Design review of a minibinder against a DUF1364 domain-containing protein

The target is a DUF1364 domain-containing protein, or possibly one domain of it: MSRLTKLARGRECQVRLPCCNHNVETTVLAHYRLAGTCGIGMKPNDLQGAWACSACHDEIDRRTRIFEPEFVRLAHAEGVLRTIDILIKEAAIKL

The starting binder is: QSSAAVRARRQLIRGLIRKAARRDNEDQRILYENIEELLDLASRLVPRSRRSDRLYERFVDVIRSGGSPEEVLSVAIEIVEDARRRAMQ

Predicted starting complex, target first:
Amino acid sequence: MSRLTKLARGRECQVRLPCCNHNVETTVLAHYRLAGTCGIGMKPNDLQGAWACSACHDEIDRRTRIFEPEFVRLAHAEGVLRTIDILIKEAAIKL
Amino acid sequence: QSSAAVRARRQLIRGLIRKAARRDNEDQRILYENIEELLDLASRLVPRSRRSDRLYERFVDVIRSGGSPEEVLSVAIEIVEDARRRAMQ
């Protein structure tokens, strides 16, 4: 398990769809896949992930389908940026 | 609010982001690629507004002036947050 995946443990969900359960015990790093070609054909990068509670994670993976796919994708992507912002502010990463 | 003006702004922003993403630092490149994707999503989901126009103008100003990735990220978050909030209505 990578450092960034471990850091997601116990964190507040940053995806925060209306179905968010706010249970920090369920939070995982939910990887975001770029819609277009990322061009790197490579390893997943953990910076392409958002802290997501189990309810939001189910929506992201389409195990539940409460919200429209593009809305879920926007919420996930906002969560990625918010997660990166927090990590920078805590000095857990440096850009 | 002309369609041509919106398309021109989007092309300008995409070009600025892609130029900034051409760095040797892989993490910065990944960040900028995420930002480009998210701004494209936001622009498809909501119509332009006076608030969104001001946010995009700030984004352009920050990136053109050589703002740090952190500063660019901060404005990008505001843009996406505004778009998601309006998309929920």

All structures and binding effects described here are computed, not measured.

The first mutant is Gln28Arg+Arg44Tyr, in binder helix 2. Gln28 rests on target Leu95, and Arg44 sits near the like charge of target Arg73. The resulting complex is predicted to be about as tight as with the starting binder, which remains the current lead. Arg28 only grazes Leu95 and Tyr44 finds no steady partner, so removing the apparent repulsion brings no evident net gain.

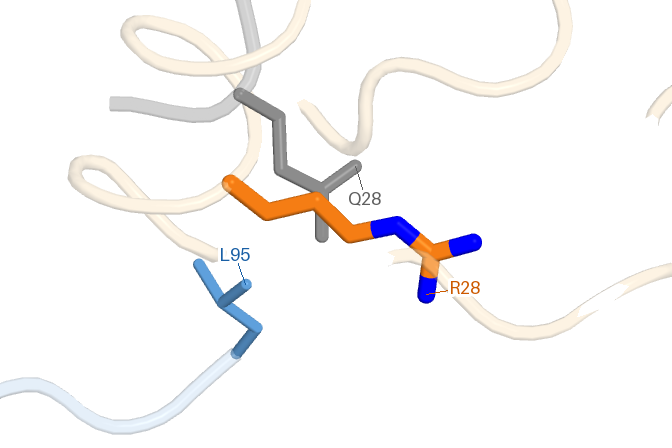
Gln28Arg beside target Leu95, with the old side chain gray, the new one orange and target residues blue. Each close-up shows one of several predicted models, with close polar atoms joined by dashes; some don't hold up in repeat predictions, and the text doesn't count them.

Leu73Gln+Val80Met changes binder helix 4, where Leu73 lies against target Leu81, Ile84 and Asp85, and Val80 against target Glu78. Given these replacements, the binder is expected to bind far worse. Gln73 hydrogen-bonds to the Leu81 backbone but leaves Ile84 and Asp85, while Met80 adds target Ala77. A polar amide may suit this greasy patch poorly, though either replacement could be responsible.

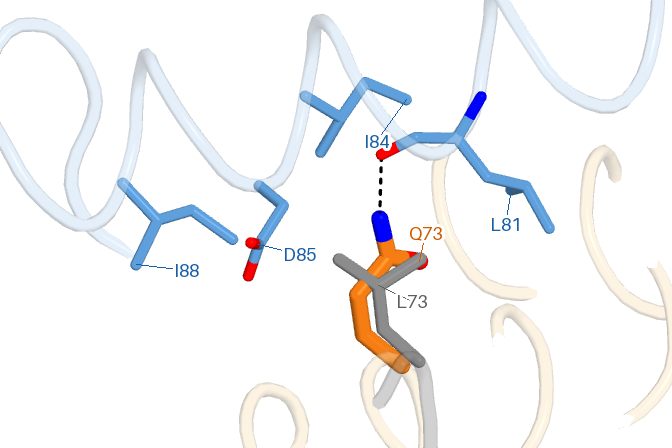
Leu73Gln with target Leu81, Ile84, Asp85 and Ile88.

Asp27Asn alters a helix 2 residue that touches target Leu47. It is predicted to leave the binder's hold tighter, and this mutant becomes the current lead. Asn27 keeps Leu47 and hydrogen-bonds to the backbone of target Lys94. An amide can donate a hydrogen bond where a carboxylate cannot, which may explain the gain.

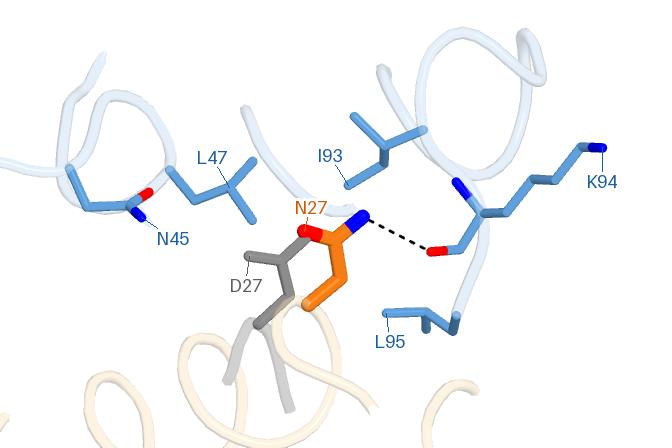
Asp27Asn with target Leu47, Lys94 and Leu95.

In Glu70Ser+Ile77Met, the binder gives up a glutamate touching target Leu95 and an isoleucine touching target Leu81, Arg82 and Asp85. Versus the current lead, the mutant is predicted to bind worse. Met77 keeps the same partners, but Ser70 makes little contact, and binder Glu81 loses its salt bridge to target Arg82. Either loss could contribute.

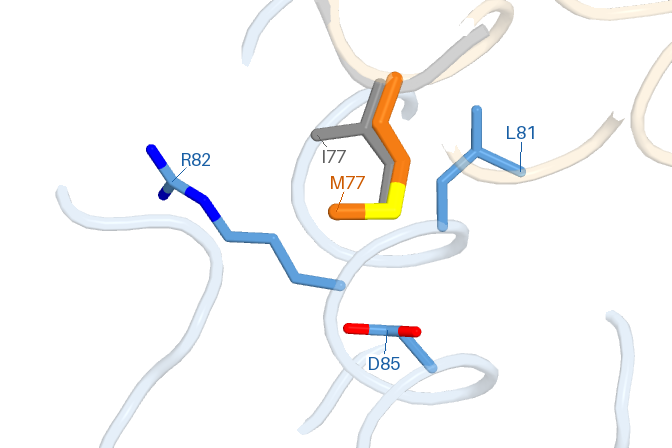
Ile77Met with target Leu81, Arg82 and Asp85.

Asn27Glu+Ala83Leu replaces the binder's amide at the target Lys94 backbone and an alanine that just brushes target Leu74. Should the pair be adopted, the target is expected to be held more weakly. Glu27 still touches target Leu47 but cannot donate the hydrogen bond, and Leu83 gains no packing. The lost bond is a possible cause, though it is not tested alone here.

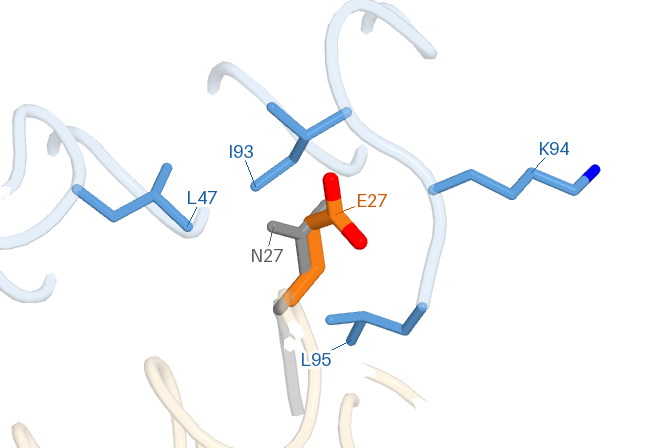
Asn27Glu with target Leu47, Ile93, Lys94 and Leu95.

Val80Lys changes the binder valine seated on target Ala77 and Glu78. The modelled complex is far looser than with the current lead. Lys80 touches Glu78 without forming a salt bridge and leaves Ala77, while binder Leu73 and Ile77 lose target Ile84 and Leu81, respectively. The long, charged chain seems to unsettle the surrounding hydrophobic packing.

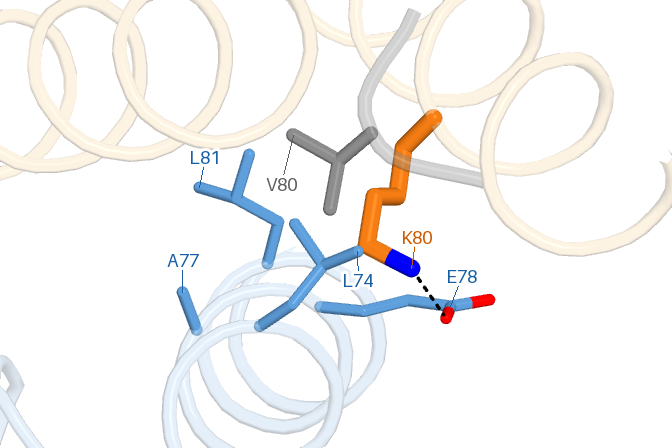
Val80Lys with target Leu74, Ala77, Glu78 and Leu81.

Next comes Glu37Gln+Leu73Arg. Binder Glu37 touches target Leu34 and pairs with target Arg73, while binder Leu73 covers target Leu81, Ile84 and Asp85. If given both replacements, the binder is predicted to bind much worse. Gln37 trades its salt bridge for a hydrogen bond to the backbone of target Ala35. The new arginine forms a salt bridge with Asp85 but abandons Leu81 and Ile84, again suggesting that this patch needs nonpolar cover.

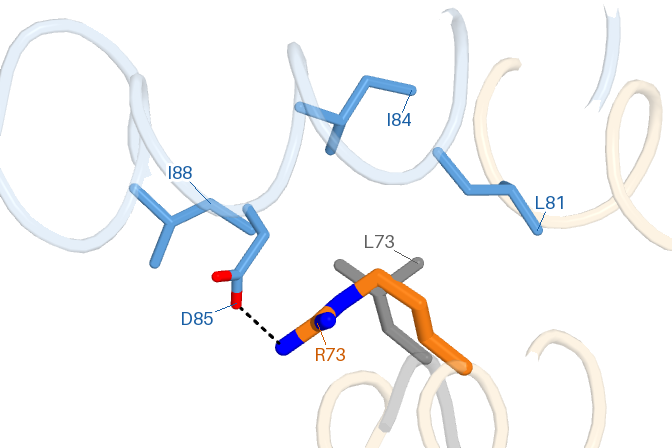
Leu73Arg with target Leu81, Ile84, Asp85 and Ile88.

Asn34Tyr+Ile35Arg alters neighbors in helix 2. Asn34 hydrogen-bonds to the backbone of target Leu47 and touches target Gln48, while Ile35 scarcely reaches target Leu81. The pair leaves the predicted hold far looser. The mutant cannot be placed reliably on the target, so its contacts offer no explanation, although crowding by two larger side chains is plausible.

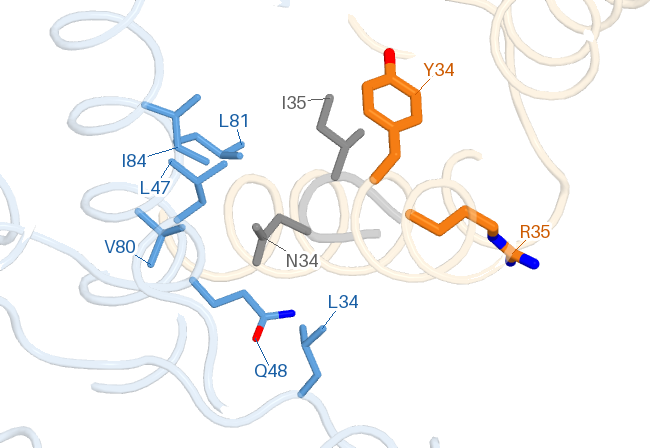
Asn34Tyr+Ile35Arg laid onto the earlier design's pose, with target Leu47, Gln48, Val80 and Leu81.

Val80Trp returns to the binder valine over target Ala77 and Glu78. Versus the current lead, it is computed to bind far worse. Trp80 reaches target Leu74 and keeps Glu78 but loses Ala77, and binder Leu38, Leu41 and Leu45 all shed some target contact. Taken with the lysine and methionine mutants, this suggests that the site has room only for a compact side chain.

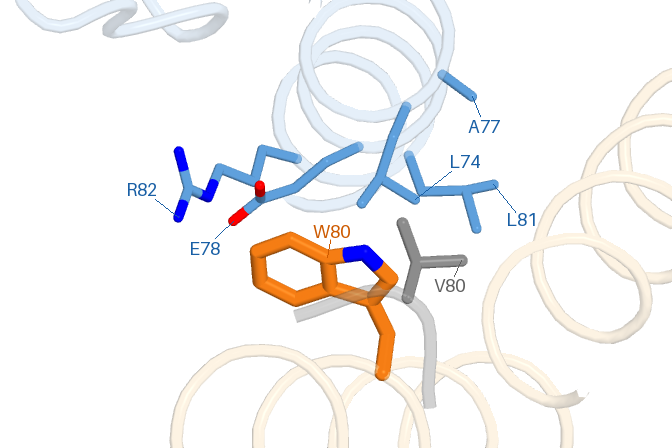
Val80Trp with target Leu74, Ala77, Glu78 and Leu81.

Ala87Trp enlarges a residue near the end of helix 4 that touches target Phe71. Should it be adopted, the target is expected to be held about equally tightly. Trp87 spreads across target Glu70, Phe71 and Leu74, so there is room here, but extra contact at this edge appears to be worth little.

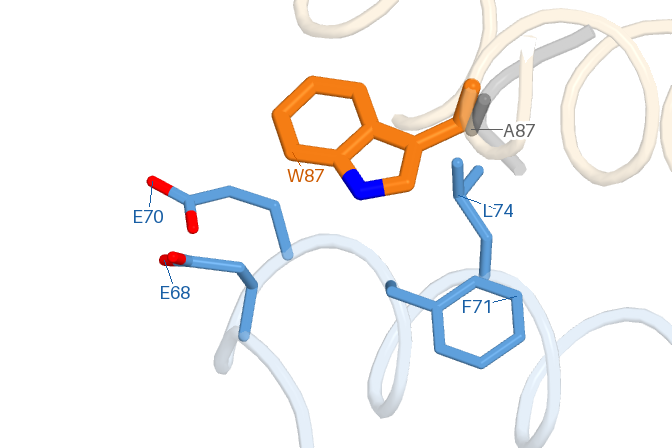
Ala87Trp with target Glu68, Glu70, Phe71 and Leu74.

Gln28Phe+Glu70Val replaces two binder residues that both lean on target Leu95. The complex is predicted to be about as tight as with the current lead. Phe28 keeps Leu95, while Val70 only skims target Asp85, Ile88 and Lys89. Binder Asn25 gains hydrogen bonds to the target backbone and binder Arg84 loses its own, changes that may offset each other.

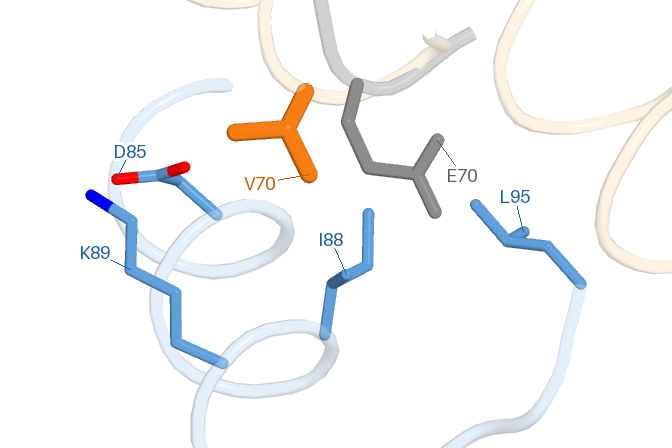
Glu70Val with target Asp85, Ile88, Lys89 and Leu95.

Glu37His+Leu38Phe lies in helix 2, where Glu37 meets target Leu34 and Arg73, and Leu38 sits among target Tyr32, Ala77, Val80 and Leu81. With this pair the binder is predicted to bind better, and it becomes the current lead, retaining Asn27. His37 gives up the Arg73 salt bridge and rests on Tyr32 and Leu34, while Phe38 keeps the leucine's partners. The rings may fill this largely hydrophobic surface more fully, but neither can be credited alone.

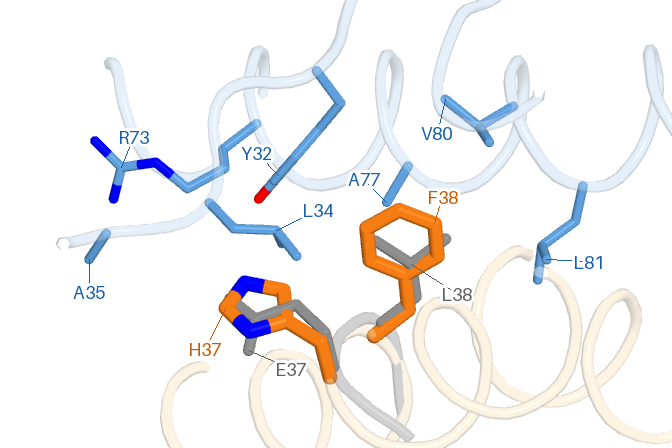
Glu37His+Leu38Phe with target Tyr32, Leu34, Arg73, Ala77, Val80 and Leu81.

Leu31Trp+Leu45Trp replaces one binder leucine on target Ile84 and Leu95 and another on target Glu70 and Leu74. It leaves the modelled hold looser than that of the current lead. Trp31 keeps its partners, but Trp45 and binder Ala83 both lose Leu74. The bulky rings may keep the helices from settling closely.

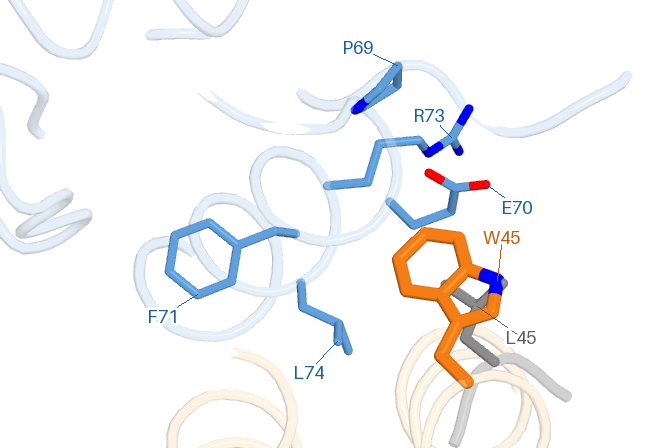
Leu45Trp with target Glu70, Arg73 and Leu74.

Met88Ala shortens a binder residue in faint contact with target Phe71. Versus the current lead, it is expected to bind about equally well. Ala88 settles against Phe71, which suggests that the long methionine contributes little.

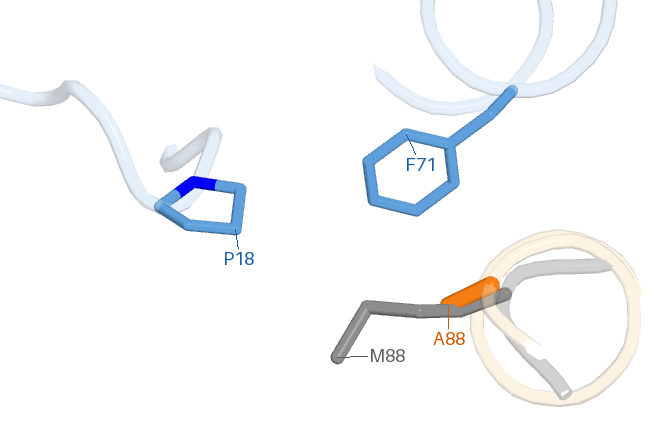
Met88Ala with target Pro18 and Phe71.

In Leu31His+Asn34Gln, the outgoing leucine touches target Ile84 and Leu95, and the asparagine bonds to the backbone of target Leu47. Should both replacements be adopted, the target is predicted to be held much as before. His31 keeps the same partners, and Gln34 preserves the hydrogen bond while adding target Leu34 and Gln48. Retaining those interactions probably explains the tolerance.

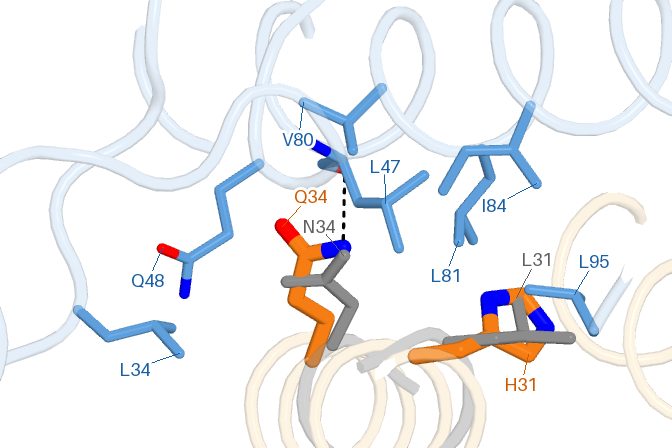
Leu31His+Asn34Gln with target Leu47, Gln48, Ile84 and Leu95.

Asn27Asp restores the binder's original residue where asparagine meets target Leu47 and the Lys94 backbone. The computed strength of the complex is about the same as with the current lead, which keeps Asn27. Asp27 touches Leu47 but lacks the hydrogen bond. The contacts do not explain why this now costs so little, and the earlier benefit may depend on the surrounding sequence.

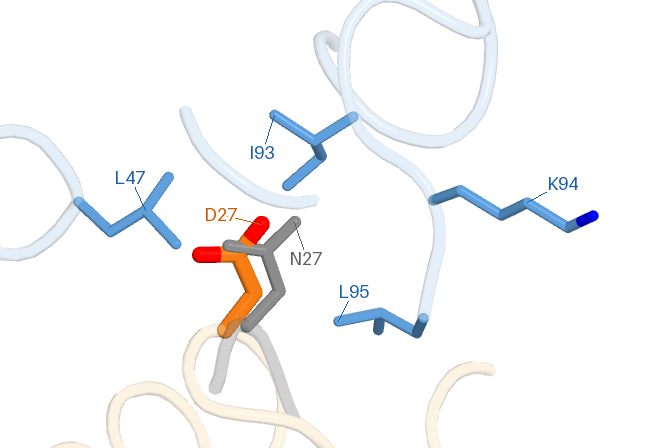
Asn27Asp with target Leu47, Ile93, Lys94 and Leu95.

Met88Val puts a branched side chain where the binder's methionine grazes target Phe71. Given this replacement, the binder is expected to bind much as the current lead does. Val88 lightly touches target Glu68 and Phe71, and binder Gln89 gains a backbone hydrogen bond to Glu68. Contacts so near the chain's end may be too loosely held to matter.

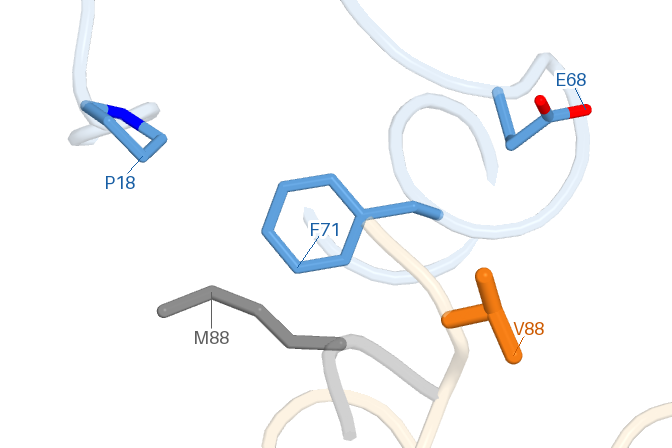
Met88Val with target Pro18, Glu68 and Phe71.

Leu45Ser removes the binder leucine lying on target Glu70 and Leu74. It leaves the predicted hold about as it was. Ser45 touches both and hydrogen-bonds to the glutamate, perhaps making up for its smaller nonpolar surface.

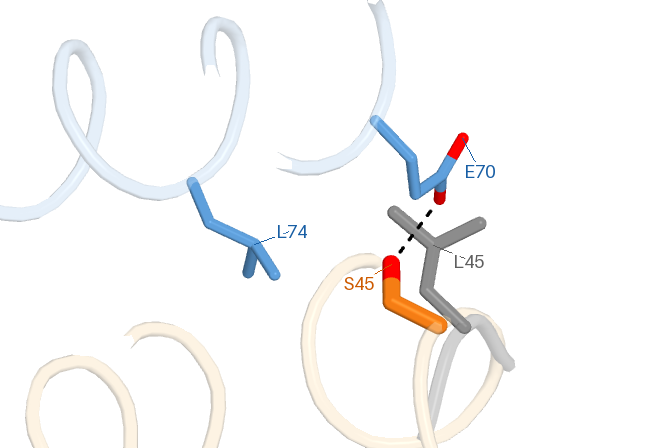
Leu45Ser with target Glu70 and Leu74.

Phe38Pro+Met88Phe replaces the binder ring among target Tyr32, Ala77, Val80 and Leu81, along with the methionine near target Phe71. Versus the current lead, it is predicted to bind about equally well. Pro38 retains only Ala77, while Phe88 reaches target Leu17, Pro18, Phe67 and Phe71. That gain may balance the loss, so the result does not show that proline, which usually disrupts helices, is harmless alone.

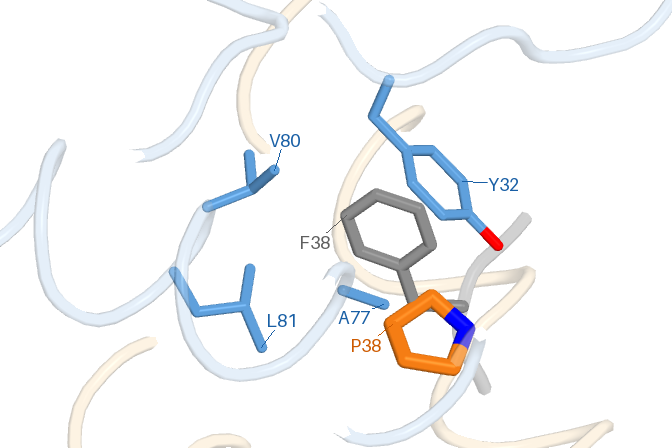
Phe38Pro with target Tyr32, Ala77, Val80 and Leu81.

The best design overall carries Asp27Asn+Glu37His+Leu38Phe. It is predicted to bind far better than the starting binder, and its interface is modelled with confidence.

Its sequence is: QSSAAVRARRQLIRGLIRKAARRDNENQRILYENIEHFLDLASRLVPRSRRSDRLYERFVDVIRSGGSPEEVLSVAIEIVEDARRRAMQ

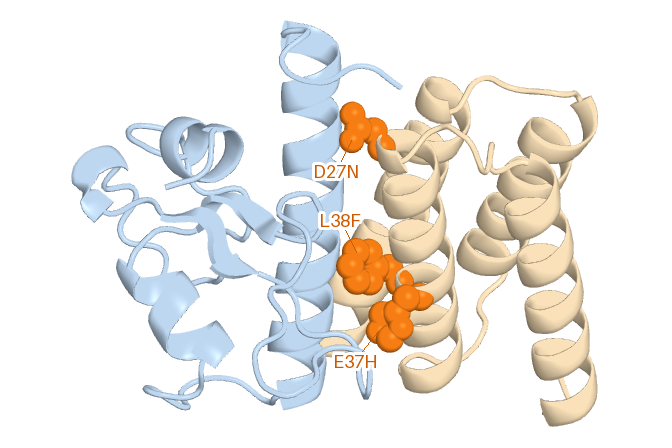
The final complex, with the target pale blue, the binder pale orange and side chains that differ from the start as orange spheres.

The predictions favor a binder that covers the target helix running through Leu74, Ala77, Leu81 and Ile84 with closely fitting nonpolar side chains. On binder helix 4, the clearest preference is for compact valine at 80, where lysine and tryptophan each cause a large predicted loss. Leucine at 73 also appears important, although its polar and charged replacements occur only in pairs. Binder Ile77 extends this packing, while binder Glu81 and Arg84 form salt bridges with target Arg82 and Glu78, respectively, whose value is not tested directly.

On helix 2, the predictions favor His37 and Phe38 together against target Tyr32 and its hydrophobic neighbors. Amides at binder positions 27 and 34 reach the target backbone at Lys94 and Leu47, though the advantage of Asn27 is not seen once His37 and Phe38 are present. Binder positions 28, 44, 87 and 88 tolerate the replacements tried, and 45 accepts serine. The changes to avoid are bulk or charge at 80, polar residues at 73, and the pairs Asn34Tyr+Ile35Arg, Leu31Trp+Leu45Trp, Glu70Ser+Ile77Met and Asn27Glu+Ala83Leu. Added contact at the binder's tip does not by itself improve predicted binding.